The starting design was a 91-residue helical minibinder, modelled with its second and third helices lying against the UPF0102 protein GX325_05335 from Bacillota. Every structure and binding outcome here was computed, and none was measured.

Target sequence: MTIWKKRLGKKGEDYAAEYLKGIGYKVICRNYTCGLGEIDLIAIDRRVTIFVEVRSHSSVKYGLPQESVTRRKQHKLRQVAWNYLIAHGKTDSSCRFDVIGILFDKNERVSKLEHIINAF

Starting sequence: MEELKEQLRKEFEEVEKEFGPEDDAENAAVLIDKVQEEVKKEFGGSAKQFAIDFTTLFNKLYAENKGESIVDLAIDAIAEALEKLLKRLAQ

Modelled complex:
Amino acid sequence: MTIWKKRLGKKGEDYAAEYLKGIGYKVICRNYTCGLGEIDLIAIDRRVTIFVEVRSHSSVKYGLPQESVTRRKQHKLRQVAWNYLIAHGKTDSSCRFDVIGILFDKNERVSKLEHIINAF
Amino acid sequence: MEELKEQLRKEFEEVEKEFGPEDDAENAAVLIDKVQEEVKKEFGGSAKQFAIDFTTLFNKLYAENKGESIVDLAIDAIAEALEKLLKRLAQ
């Protein structure tokens, strides 16, 4: 992964966390990691635990955010989410997976944000 | 136990065939998901306890890991969790 993509990914995650707070969600964890991988953001809206994948791009040719999350990555995200739920005693809670796509312009400003609820 | 692990290794090879060999952790997650679905279909209400047993053991093995691959850790945890499930059902 290039230094540019790494920096852009971090900026995207920061922006997405502020967006989620702005719409009334409580961001309770960032970069949750277990042996199988990582989830970018975990938030709560009322009683629903929301696992969020953030996709950052700098090209206007960006497709739909959920199209960039492959079936294999979806399996990983489900397993990491399950790991989180077990570790925190939340196996009976409602949960869902969201995708946030962020498009940056050439000045590294957010030009578009798309939030796909229940993406998979 | 060794026979079960060998079967799981072959199933992992099928996952690699379908998705490509590039990410062992992602492919291991696919295998785990497939096994959990099979447990749910065949044993119903035991699926939640299987997931808890798998996750508990996997996290322990991962924390204590001495150079084993993520795939081997996943297979070991699956095999032990399945053995626990089957012992419970035999009682």

The binder's second helix ran along the target's R72, H75, K76 and Q79, while the end of its first helix reached R71 and R72. Its third helix covered the target's W82, N83 and I86 and touched loops at G35–L36 and T91–D92. Substitutions always refer to the binder, and each candidate was built from and compared with the best design so far.

The first candidate combined A29G and Y62R and was predicted to be severely damaging. A29, in the second helix, had rested against the target's K76 and Q79, and Y62, in the third, against G35. The new design could not be placed reliably on the target. Glycine may have loosened the helix, or arginine may have suited the loop poorly.

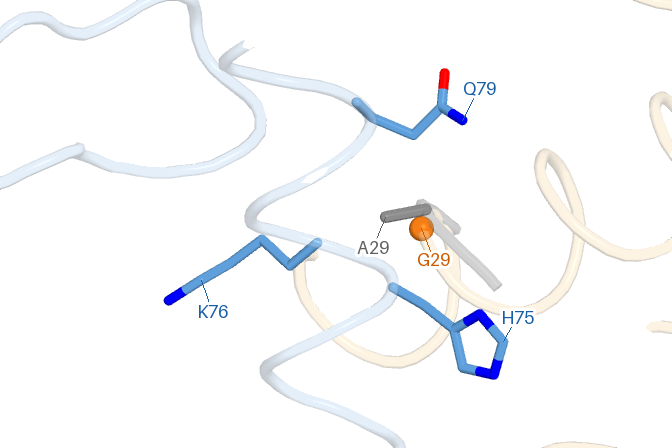
A29G beside the target's H75, K76 and Q79, with the old side chain gray, the new one orange and target residues blue. In every panel, a dashed line is a polar contact in that particular model; the text goes by what most predictions agree on, which may be fewer bonds.

E18Q, in the first helix, was predicted to be tolerated. Neutral glutamine gave up the salt bridge to the target's R71 and found no lasting partner, suggesting that this charge pair contributed little.

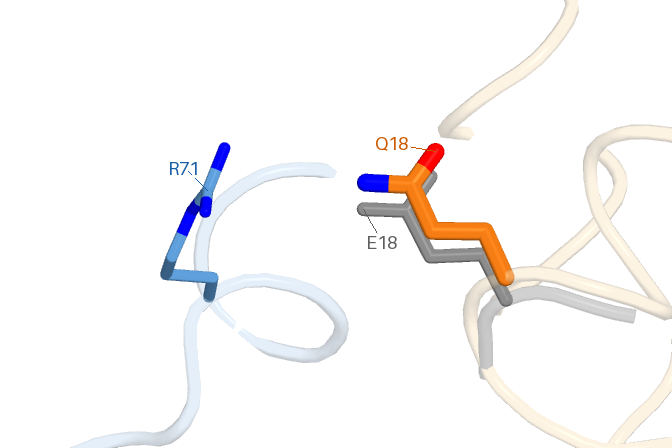
E18Q and the target's R71.

For A25V with N59F, the predicted effect was strongly negative. Valine in the second helix still touched the target's L36. In the third, phenylalanine traded a hydrogen bond to the target's N83 for packing against C34, L36 and N83, while the binder's I32 lost L36. The added bulk may have disturbed the fit, though neither substitution was tested alone.

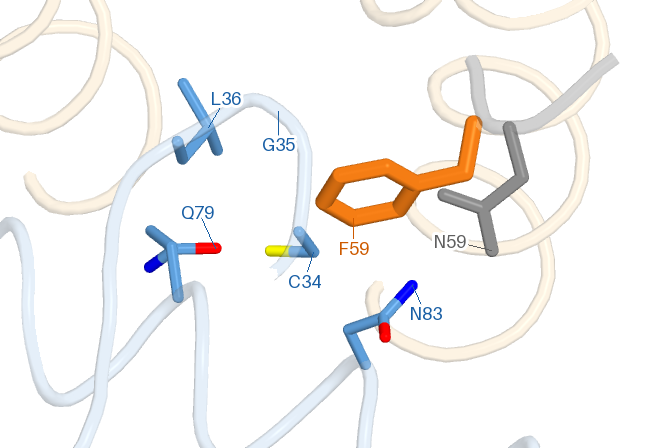
N59F among the target's C34, G35, L36, Q79 and N83.

Y62F had a neutral predicted effect. The ring still lay against the target's G35, so the tyrosine hydroxyl appeared dispensable.

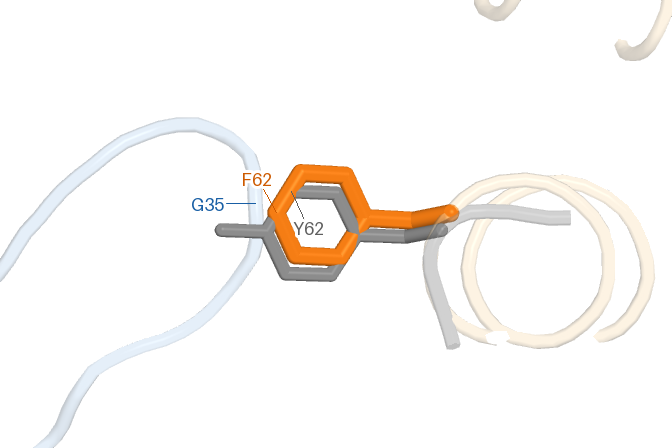
Y62F next to the target's G35.

Together, A29T and V30E in the second helix were predicted to be highly damaging. Threonine kept the target's K76 and Q79 and added H75. Glutamate formed a salt bridge with R72 but gave up valine's packing on R72 and H75, and the binder's first helix lost R71. The new charge pair probably could not make up for a poorer fit.

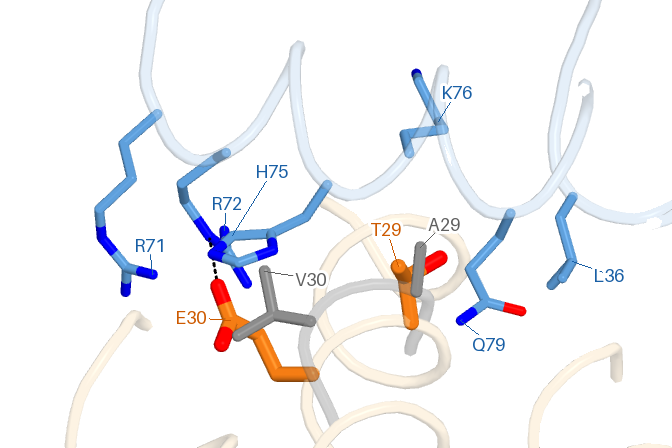
A29T and V30E with the target's L36, R71, R72, H75, K76 and Q79.

The pairing of I32A and Q36F, also in the second helix, was predicted to be advantageous. Alanine kept contact with the target's Q79 but left L36, which the binder's A29 now reached. Phenylalanine exchanged a hydrogen bond to Q79 for packing against the target's W82, and the binder's D33 gained a salt bridge to R78. Covering the tryptophan or making room at position 32 could each have helped. Both substitutions were carried forward in the new best design so far.

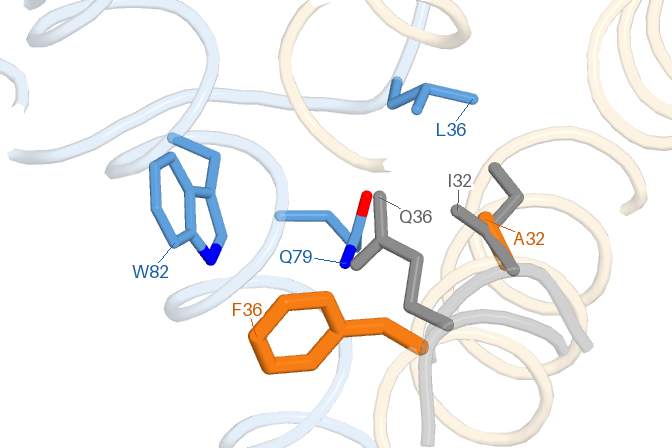
I32A and Q36F near the target's L36, Q79 and W82.

E26D, early in the second helix, left the prediction essentially unchanged and was not retained. The shorter acid still packed against the target's R72 and K76 and formed salt bridges with both, where glutamate in this design had bridged only to R72.

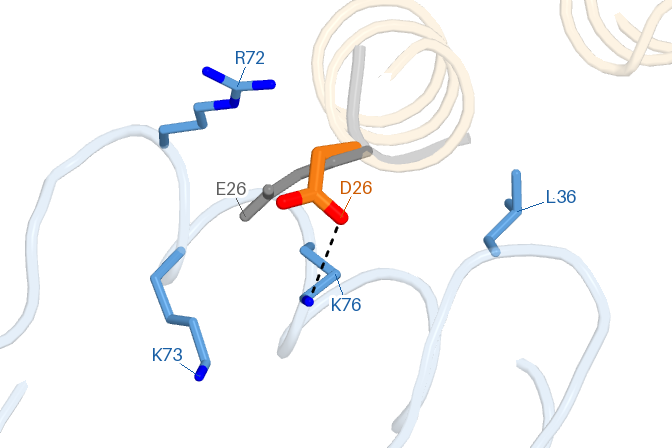
E26D with the target's L36, R72, K73 and K76.

With A47Y, in the third helix, the predicted effect was positive. Alanine had made no consistent contact, whereas tyrosine packed against the target's W82 and hydrogen-bonded to it. The binder's K48 shifted from W82 to T91, and its F36 gained Q79. A large ring with a polar tip plausibly suited tryptophan, which offers both a flat face and a hydrogen-bond donor. This candidate became the best design so far.

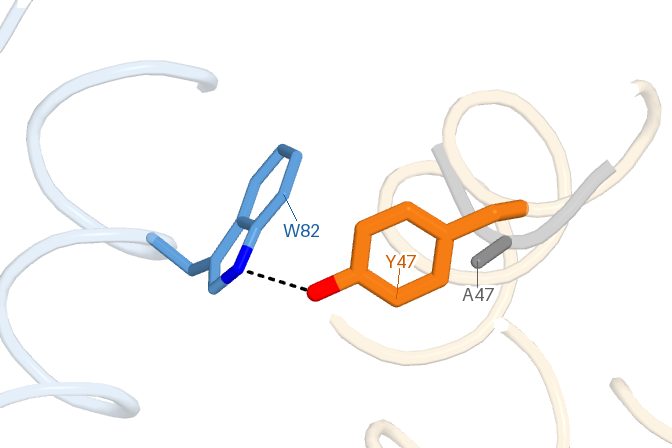
A47Y beside the target's W82.

Y62N was predicted to be tolerated. Asparagine only grazed the target's G35, suggesting that the ring's contact there was not essential.

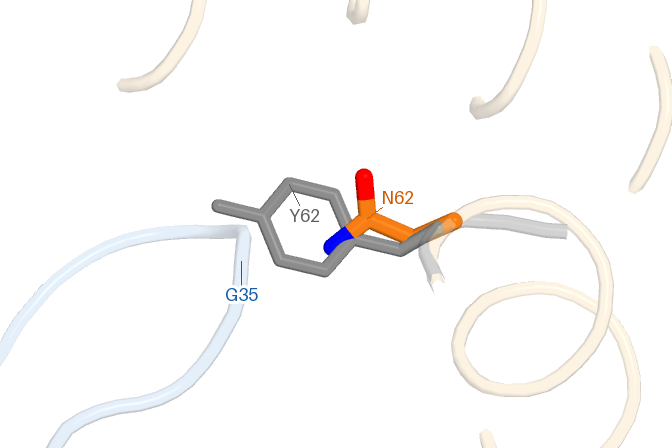
Y62N and the target's G35.

F58K, in the third helix, had a strongly negative predicted effect. Phenylalanine had covered the target's G35 and L36. Lysine kept only L36, and the binder's neighbouring F54 lost its own contact with that leucine. A flexible, charged side chain was probably a poor cover for this nonpolar patch.

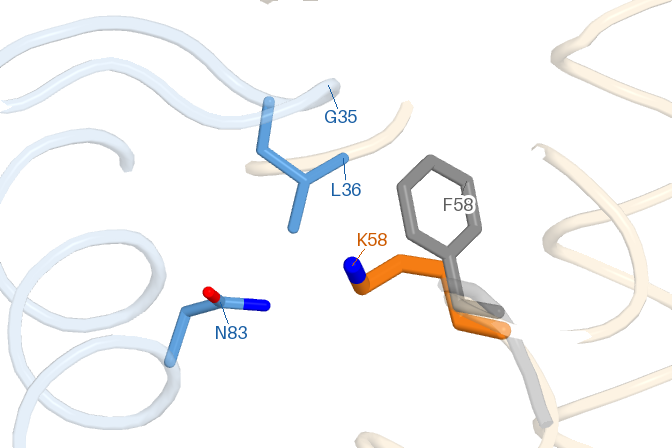
F58K facing the target's G35, L36 and N83.

D33N with K34Q, in the second helix, was predicted to be very damaging. Aspartate had hydrogen-bonded to the target's H75 and Q79 and formed a salt bridge with R78. Asparagine stayed close to these residues but bonded only to H75, and the binder's E37 also lost its bridge to R78. K34 had merely brushed H75, and glutamine made no stable contact. Losing the charge at position 33 seemed the likelier cause, although it was not isolated.

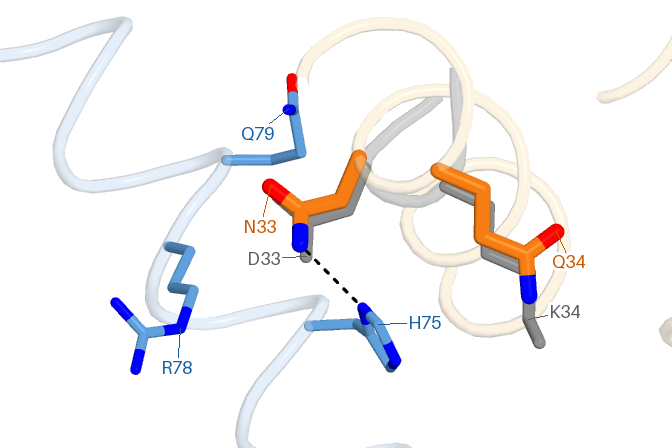
D33N and K34Q alongside the target's H75, R78 and Q79.

One helical turn further along, E37D was neutral in the prediction. The shorter acid lost the salt bridge to the target's R78 and only skimmed H75. That bridge was apparently expendable with the binder's D33 still in place.

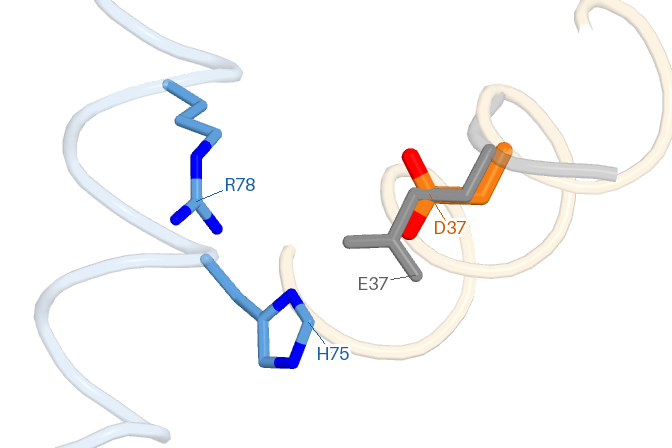
E37D near the target's H75 and R78.

F19Y, at the end of the first helix, was predicted to be tolerated. Tyrosine preserved the packing and backbone hydrogen bond with the target's R72. It lost R71, as did the binder's E18, again suggesting that this arginine mattered little.

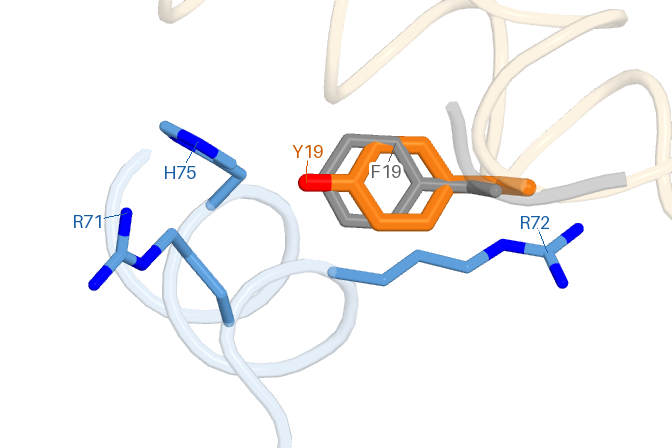
F19Y with the target's R71, R72 and H75.

The candidate carrying E26I and F36Y was predicted to be damaging. Isoleucine still touched the target's R72 but lost K76 and glutamate's salt bridges to both. Tyrosine packed against Q79 and W82 as phenylalanine had. The contacts pointed to the missing acid, though a cost from the hydroxyl could not be excluded.

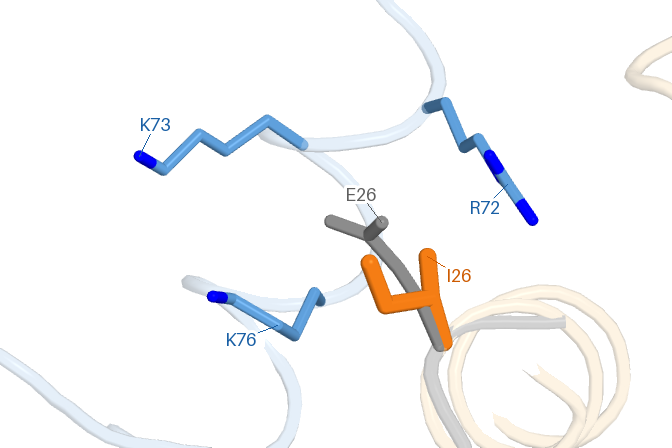
E26I beside the target's R72, K73 and K76.

E26D, now in the design containing Y47, had a neutral predicted effect. Aspartate reproduced glutamate's packing and salt bridges with the target's R72 and K76, so either length of acid appeared to serve.

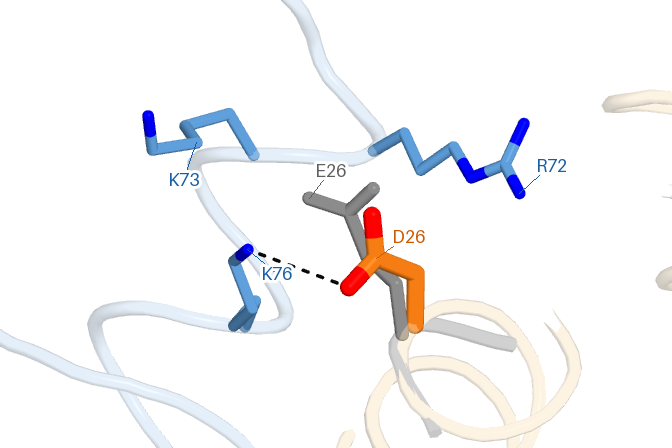
E26D and the target's R72, K73 and K76.

Combining E18D with A51Y made no appreciable predicted difference. Aspartate lost the salt bridge to the target's R71. In the third helix, tyrosine packed against W82 as alanine had, but the binder's Y47 lost both its packing and its hydrogen bond there. The tyrosines may have competed for the same surface.

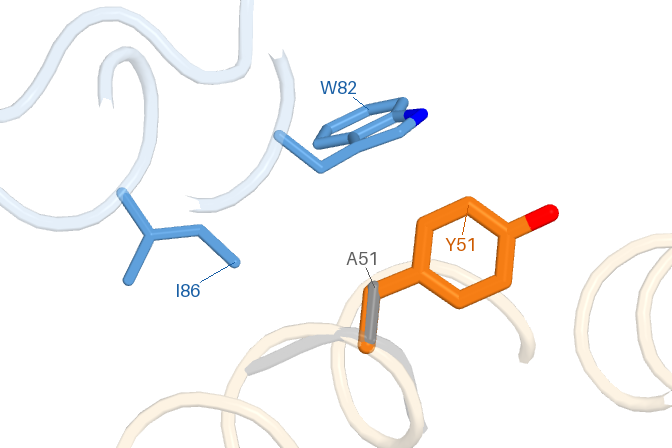
A51Y near the target's W82 and I86.

For F54Y with I70P, the predicted effect was negative. F54, in the third helix, had packed against the target's L36, whereas tyrosine made only glancing contact with L36 and Q79. Proline in the fourth helix lost isoleucine's contact with G35. Both substitutions uncovered the same target loop, and proline may also have distorted its helix, so the cause remained unresolved.

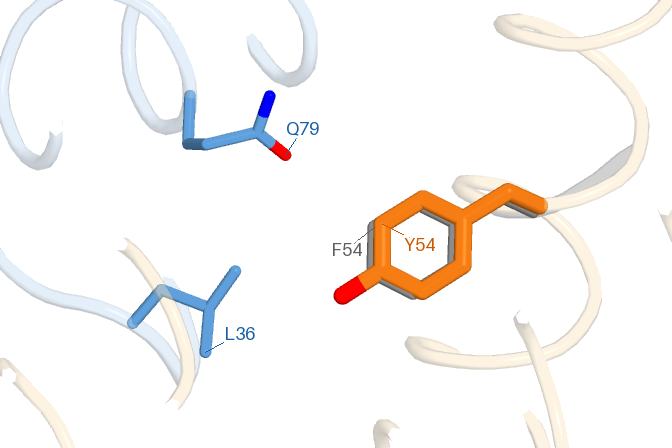
F54Y by the target's L36 and Q79.

D23E, in the loop between the first two helices, was predicted to be tolerated. The position lost its backbone hydrogen bond to the target's R72, but the binder's adjacent E22 gained a salt bridge to that arginine, perhaps compensating.

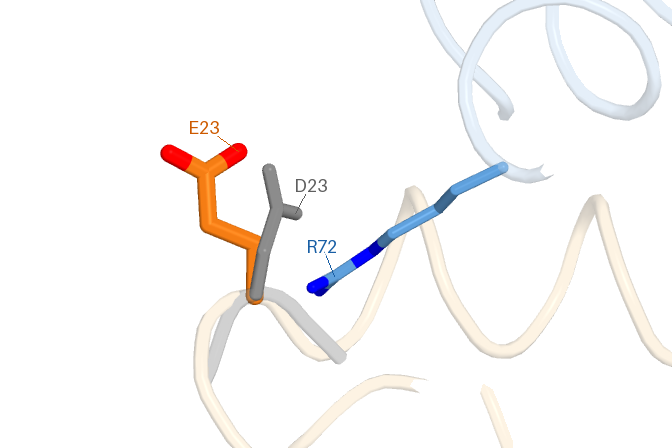
D23E and the target's R72.

The best design overall carried I32A, Q36F and A47Y. Its interface was modelled with confidence, and its predicted binding was far better than that of the starting design.

Final sequence: MEELKEQLRKEFEEVEKEFGPEDDAENAAVLADKVFEEVKKEFGGSYKQFAIDFTTLFNKLYAENKGESIVDLAIDAIAEALEKLLKRLAQ

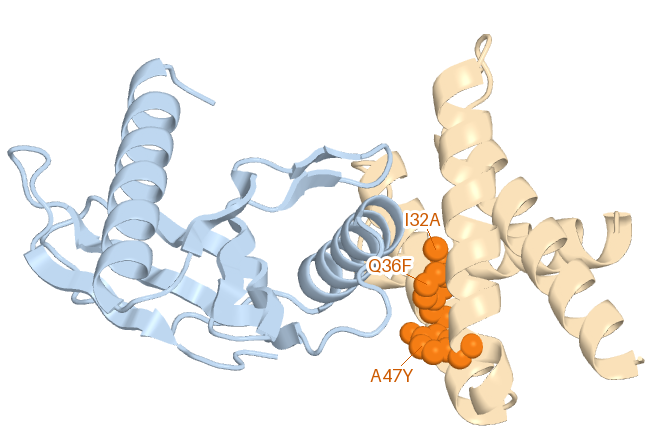
The final complex, with the target pale blue, the binder pale orange and side chains that differ from the start as orange spheres.

For this target, the predictions favored acids facing the basic helix: glutamate or aspartate at binder position 26 for R72 and K76, and aspartate at 33 for H75, R78 and Q79. They favored aromatic cover for the target's W82, from tyrosine at 47 and from phenylalanine at 36, the latter paired with alanine at 32. The target's G35–L36 loop was best served by nonpolar side chains, most clearly phenylalanine at 58, alongside the binder's F54 and I70. Binder positions 18, 19, 23, 37 and 62 accepted modest changes without gain.

The predictions argued against lysine at 58. From paired substitutions, and so less certainly, they also argued against removing the acids at 26 or 33, replacing the compact A29 and V30, adding bulk at 25 and 59, or introducing arginine at 62, tyrosine at 54 or proline at 70.